Client: The target is a bacterial response regulatory domain-containing protein: MPKVLLVEDDEMLHGMYTQKFKTQGYEVVSAYNGADGIKLAEAEHPDVILLDVIMPKMDGFVALKKLRKGSTTAKIPVILLTNLGQEEDVRKGRELGADDYFIKANHTPTEVVEKVKALLNK

The starting binder is a nanobody: EVKLVESGGGLVQPGGSLRLSCAASGRGYRIFAMGWYRQTPGKQRDLVAGIIIPGYLVYGDSVKGRFTISRDNTKNTVYLQMNSLKPEDTAVYYCAAIAFSYEYQREEKYWGQGTQVTVSS

In silico complex, binder last:
């Protein structure tokens, strides 16, 4: 069963993505901020991380940078899933090592699952 | 700024029904999710139901099968049809919207003022 770590601070969006991934046969590990996301990435060894950028305590760019420096987490695929969509933000995410950058407002939860499925089947 | 206006709360007997509505207004934003939370005294707000526009739905476990969220596609208005109401459904119900700002290209969350639902004999 593929395991997704979902790092998203908004409860409504978090529940929505969790429900969609679970109905598609994924195990979901939930973090509501970047610091907990890093801890759970190390503890749970997810197959993919969905990471929001704008979050309290630690934003997703900082979290991504830390994940890429961790010996057990550096190779885990990371999709930035966020509504922060200016060109410079997308470029920053890719420079920090995101495998994809996905604007939440432009895509349904079904489309997000299909992107993860494609990433994991490469 | 998005402004949310709830209506439809009130007093109802166990087994009864209520329909809440929430109208959203504002320019320069695209609302991509709306939903309902509820809060009882001394507790945190709990998600009741949510909708991603155009139509992906989420329900809290305690209301699944009894409550239905829906949207009027032309008005940025969501409804919560609450059937088979129980005393434990008594709470202040808050509308919430998640909107994308075109100017700042970021998400923002908005809350309504809340509407009281009381289920008692």
């Amino acid at each position: 069963m593929p395991k997704v770590l979902l790092v998203e601070d908004d409860e409504m969006l978090h529940g929505m993505y969790t429900q969609k991934f679970k109905t598609q046969g994924y195990e979901v590990v939930s973090a509501y901020n970047g610091a907990d996301g890093i801890k759970l990435a190390e503890a749970e060894h997810p197959d993919v991380i969905l990471l929001d950028v704008i979050m309290p305590k630690m934003d997703g760019f900082v979290a991504l940078k830390k994940l890429r420096k961790g010996s057990t987490t550096a190779k885990i695929p990371v999709i930035l899933l966020t509504n922060l969509g200016q060109e410079e933000d997308v470029r920053k995410g890719r420079e920090l090592g995101a495998d994809d950058y996905f604007i939440k407002a432009n895509h349904t939860p079904t489309e997000v699952v299909e992107k993860v499925k494609a990433l994991l089947n490469k | 700024e998005v402004k949310l206006v709830e209506s439809g709360g009130g007093l109802v007997q166990p087994g009864g029904s209520l329909r809440l509505s929430c109208a959203a207004s504002g320019r320069g934003y695209r609302i991509f999710a709306m939903g309902w939370y509820r809060q009882t005294p001394g507790k945190q707000r709990d998600l009741v139901a949510g909708i991603i526009i155009p139509g992906y739905l989420v329900y809290g476990d305690s209301v699944k099968g009894r409550f239905t969220i829906s949207r009027d596609n032309t008005k940025n208005t969501v409804y919560l049809q609450m059937n088979s109401l129980k005393p434990e459904d008594t709470a202040v119900y808050y509308c919430a919207a998640i909107a994308f700002s075109y100017e700042y290209q970021r998400e923002e969350k908005y809350w309504g003022q809340g509407t009281q639902v009381t289920v008692s004999s």

Where do they meet?

Consultant: The nanobody covers the target's helical residues Met12, Leu13 and Met16, the loop from Asn83 to Gln86, and the stretch from Lys104 to Pro109. Numbering is sequential along each chain, not an antibody scheme. All structures and binding outcomes here are computed, with no experiments behind them.

Client: The binder's Tyr56, in CDR2, rests against target Met16, Lys20 and Pro109. Is Tyr56 to Arg affinity-enhancing, reducing or neutral?

Consultant: Affinity-reducing, by prediction, so the start remains the current lead. The variant has no reliable placement. A flexible, charged chain probably replaces the ring poorly on this largely nonpolar patch, especially beside a lysine.

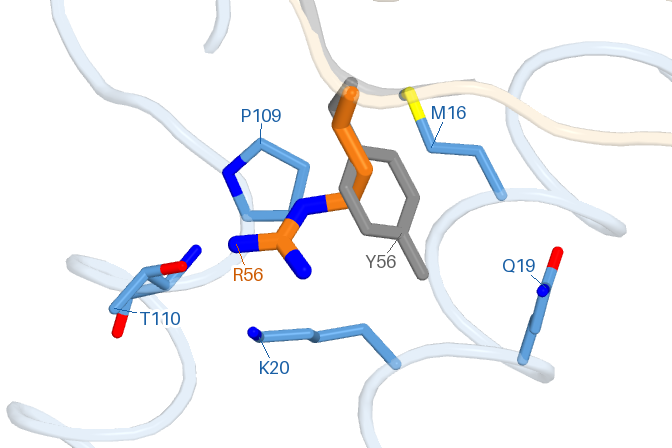
Tyr56 to Arg is overlaid on the earlier pose, with the old side chain gray, the new one orange, and target residues including Met16, Lys20 and Pro109 blue. The close-ups each come from a single predicted structure, whose polar contacts are dashed; the text goes by what most predictions agree on, which may be fewer bonds.

Client: Phe100, in CDR3, touches target Asn83 and Ala105. Does Phe100 to His improve affinity?

Consultant: No, predicted affinity is steady, and Phe stays. One ring may stand in for another, though the variant's pose is too uncertain to confirm that.

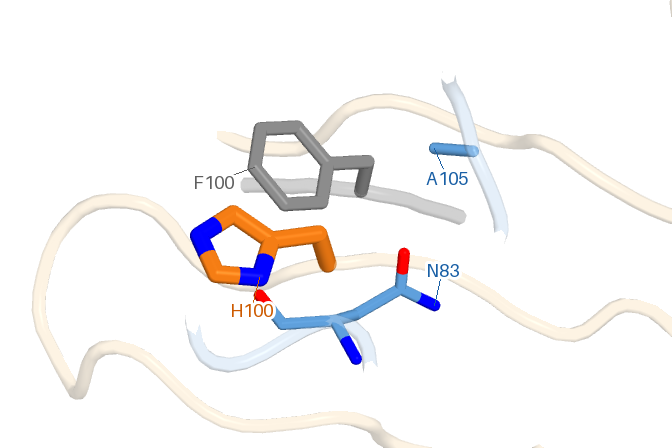
Phe100 to His is shown with target Asn83 and Ala105.

Client: CDR3's Glu107 contacts and hydrogen-bonds to target Asn83, forms a salt bridge with Lys104, and lies near Glu8 and Asp52. Is the Glu107 to Leu variant tighter or looser?

Consultant: Tighter in the model, and it becomes the current lead. Leucine nestles against target Asn83, Lys104 and Ala105, with a backbone-to-backbone hydrogen bond to Asn83. Relief from the two acidic neighbours, plus the added packing, probably outweighs the lost salt bridge. Other contacts shift too: binder Ile52 trades target Pro109 for Met12, and binder Arg30 loses its hydrogen bond to target Asn106.

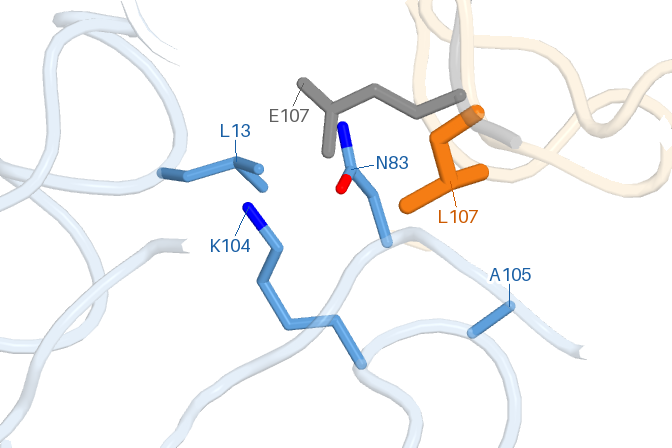
Glu107 to Leu is shown with target Leu13, Asn83, Lys104 and Ala105.

Client: Gln105, in CDR3, now only skims the target loop from Asn83 to Gln86. Is Gln105 to Gly better, worse or equivalent?

Consultant: Equivalent in computed binding, so it is not kept. Glycine makes a main-chain hydrogen bond with target Gly85, which needs no side chain.

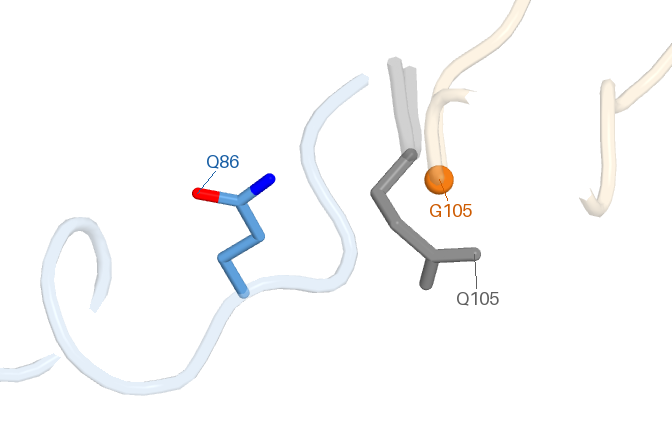
Gln105 to Gly is shown with target Gln86.

Client: Binder Leu107 sits against target Asn83, Lys104 and Ala105. What does Leu107 to Tyr do to binding?

Consultant: It is predicted to weaken binding, so Leu stays. No dependable pose emerges, but the rigid phenol may be too bulky here.

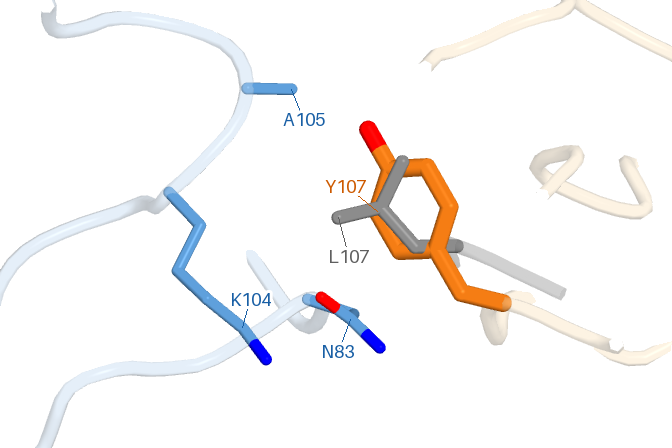
Leu107 to Tyr is shown with target Asn83, Lys104 and Ala105.

Client: Tyr59, in CDR2, grazes target Gln19. Does Tyr59 to Asn strengthen binding?

Consultant: No, modelled binding stays about the same, and the current lead stands. Asparagine makes no lasting target contact, although neighbouring Val58 gains one with target Met16. Position 59 looks peripheral.

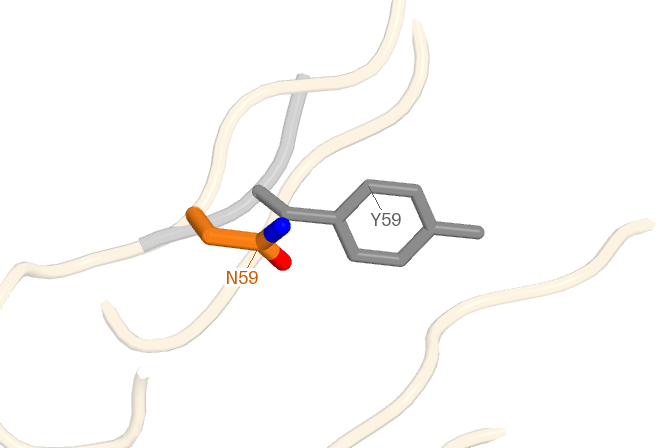
Tyr59 to Asn is shown with no target residue close enough to draw.

Client: CDR1's Arg30 lightly touches target Ala105 and Asn106. How would you categorise Arg30 to Met?

Consultant: Affinity-neutral, as computed, and not carried forward. Methionine just brushes target Ala105, while binder Ile52 and Val58 pick up target Leu13 and Met16 respectively. The positive charge seems dispensable.

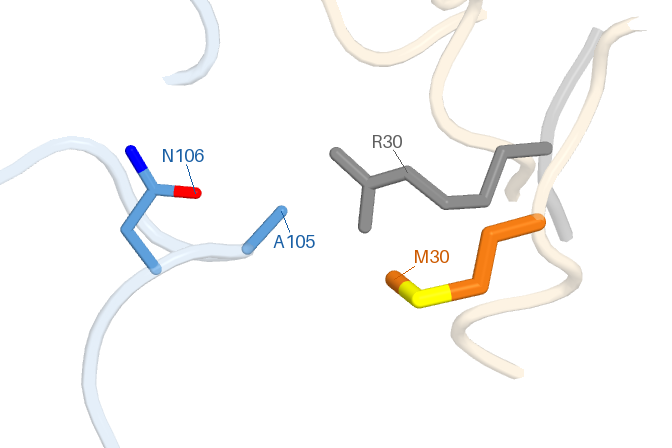
Arg30 to Met is shown with target Ala105 and Asn106.

Client: Gly50, in CDR2, scarcely reaches target Met12. Does affinity improve with Gly50 to Trp?

Consultant: No, predicted affinity drops sharply, so Gly stays. The variant cannot be placed with confidence. Glycine probably leaves room for target Met12, and an indole would crowd it.

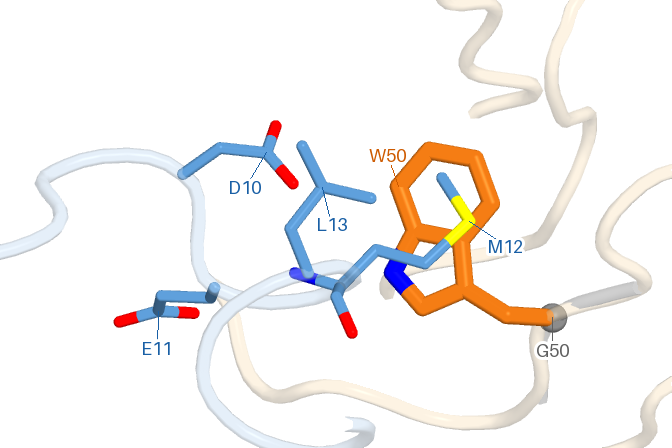
Gly50 to Trp is overlaid on the earlier pose beside target Asp10, Glu11, Met12 and Leu13.

Client: Back to binder Leu107 and its contacts with target Asn83, Lys104 and Ala105. Is Leu107 to Phe tighter or looser than the current lead?

Consultant: Looser, by prediction, and Leu is retained. The pose is again uncertain. Since Phe and Tyr both lose ground, the likely trouble is the ring's size and shape rather than the hydroxyl.

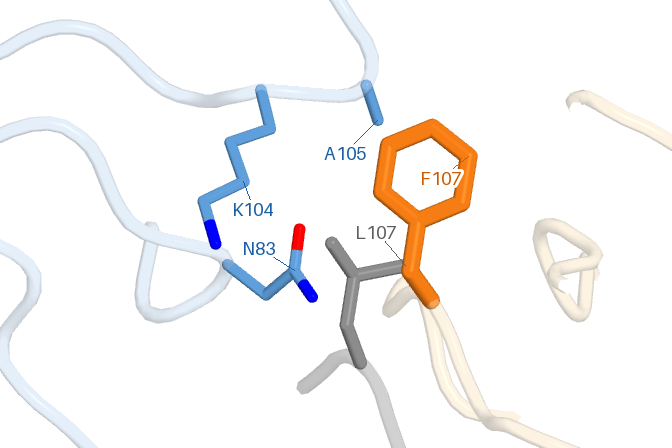
Leu107 to Phe is shown with target Asn83, Lys104 and Ala105.

Client: Phe32, in CDR1, presses against target Leu13, Lys104 and Ala105. How do you evaluate Phe32 to Ala?

Consultant: A worse binder in the model, with no trustworthy pose, so Phe stays. A methyl group presumably cannot bridge the two target segments as the ring does.

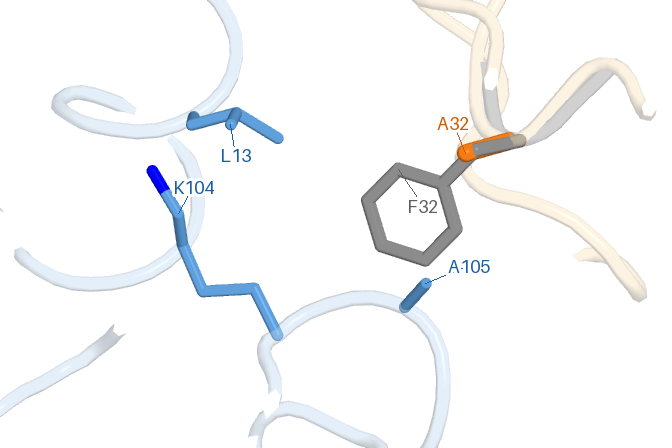
Phe32 to Ala is overlaid on the earlier pose beside target Leu13, Lys104 and Ala105.

Client: Binder Tyr59 still has its faint contact with target Gln19. What does Tyr59 to Ser do?

Consultant: Nothing notable; predicted binding holds steady, and Tyr remains. Serine finds no stable partner, and binder Ile52 loses contact with target Met12. As with asparagine, this suggests the ring contributes little.

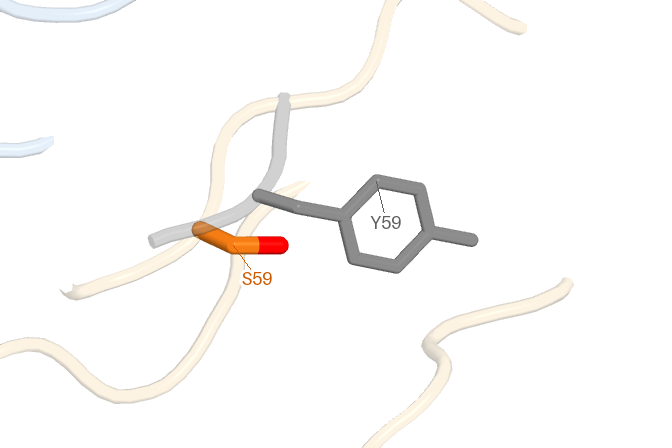
Tyr59 to Ser is shown with no target residue within drawing range.

Client: In the current lead, Phe100 leans on target Ala105. Does Phe100 to Trp strengthen binding?

Consultant: Yes, predicted binding strengthens greatly, making this the current lead. Tryptophan keeps target Ala105 and adds Gly85 and Ile103, while binder Arg30 regains its hydrogen bond to target Asn106. The double ring probably covers surface that neither Phe nor His can span.

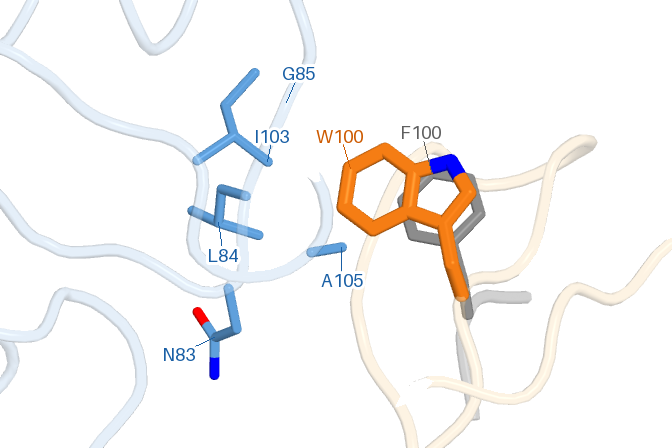
Phe100 to Trp is shown with target Asn83, Leu84, Gly85, Ile103 and Ala105.

Client: CDR2's Ile52 contacts target Met16. Is Ile52 to Met enhancing, reducing or neutral?

Consultant: Affinity-enhancing, as modelled, and the change joins the current lead. Methionine touches both target Met16 and Pro109, probably because its longer, unbranched chain reaches across the nonpolar patch. The gain comes despite binder Arg30 again losing its bond to target Asn106.

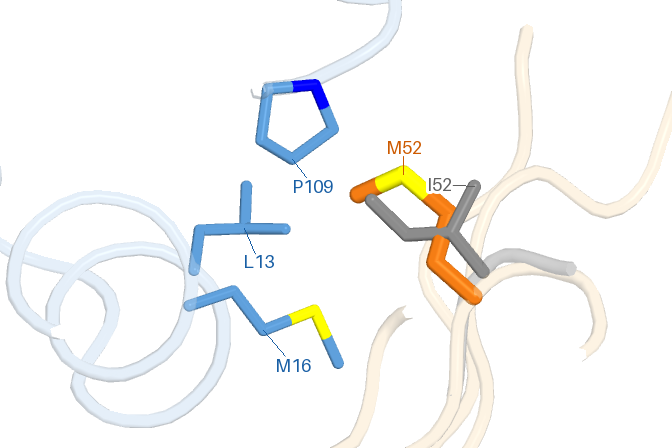
Ile52 to Met is shown with target Leu13, Met16 and Pro109.

Client: Tyr104, in CDR3, hydrogen-bonds through its backbone to target Gln86. Does Tyr104 to Ser improve affinity?

Consultant: No, expected affinity is level, so Tyr is kept. Serine makes the same backbone bond, which may be why the side chain matters little.

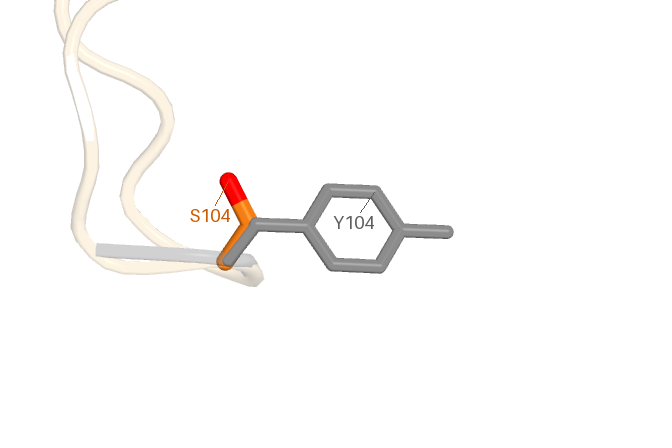
Tyr104 to Ser is shown without any target residue drawn.

Client: CDR3's Ile98 lies against target Met12 and Leu13. Is Ile98 to Leu tighter or looser?

Consultant: Neither; computed affinity about matches the current lead, which stands. Leucine keeps both contacts and adds target Asp10, and the binder's Arg30 bond returns. However, binder Gln105 and Leu107 lose packing against target Gln86 and Ala105 respectively, so the effects may cancel.

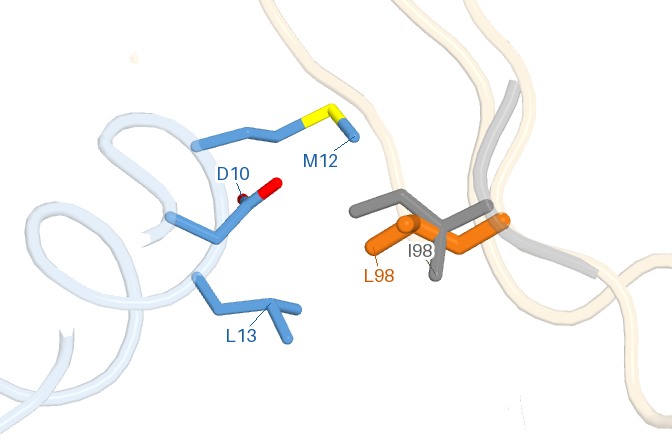
Ile98 to Leu is shown with target Asp10, Met12 and Leu13.

Client: Which design is best overall?

Consultant: The one combining Glu107 to Leu, Phe100 to Trp and Ile52 to Met. It has a confidently modelled interface and is predicted to bind far better than the start.

Its sequence is: EVKLVESGGGLVQPGGSLRLSCAASGRGYRIFAMGWYRQTPGKQRDLVAGIMIPGYLVYGDSVKGRFTISRDNTKNTVYLQMNSLKPEDTAVYYCAAIAWSYEYQRLEKYWGQGTQVTVSS

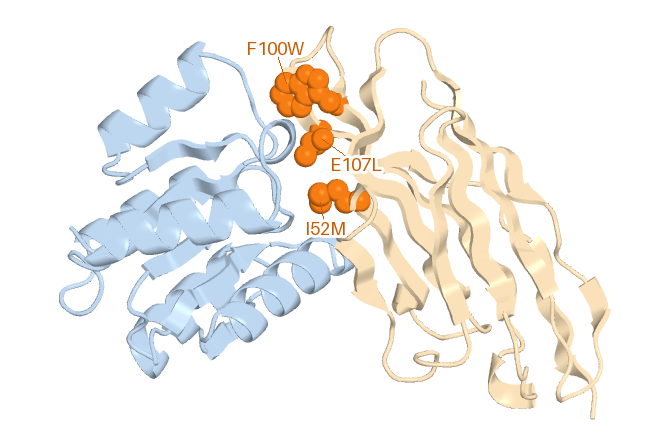
The final complex shows the target in pale blue, the binder in pale orange, and the side chains that differ from the start as orange spheres.

Client: What does this target want from a binder?

Consultant: The predictions favor nonpolar side chains sized to each spot. Around target Ala105, that means a broad tryptophan at binder position 100, phenylalanine at 32, and leucine at 107. Across target Met16 and Pro109, they favor a long, flexible methionine at binder position 52 beside Tyr56. Either Ile or Leu at 98 covers target Met12 and Leu13.

Polar contacts complete the modelled interface: the CDR3 backbone bonds to target Asn83, Gly85 and Gln86, and binder Lys109 pairs with target Asp10. Binder positions 30, 59, 104 and 105 tolerate the changes tried without gaining from them.

On the binder, the predictions argue against an acid or an aromatic ring at 107, arginine at 56, shrinking Phe32, and bulk in place of Gly50.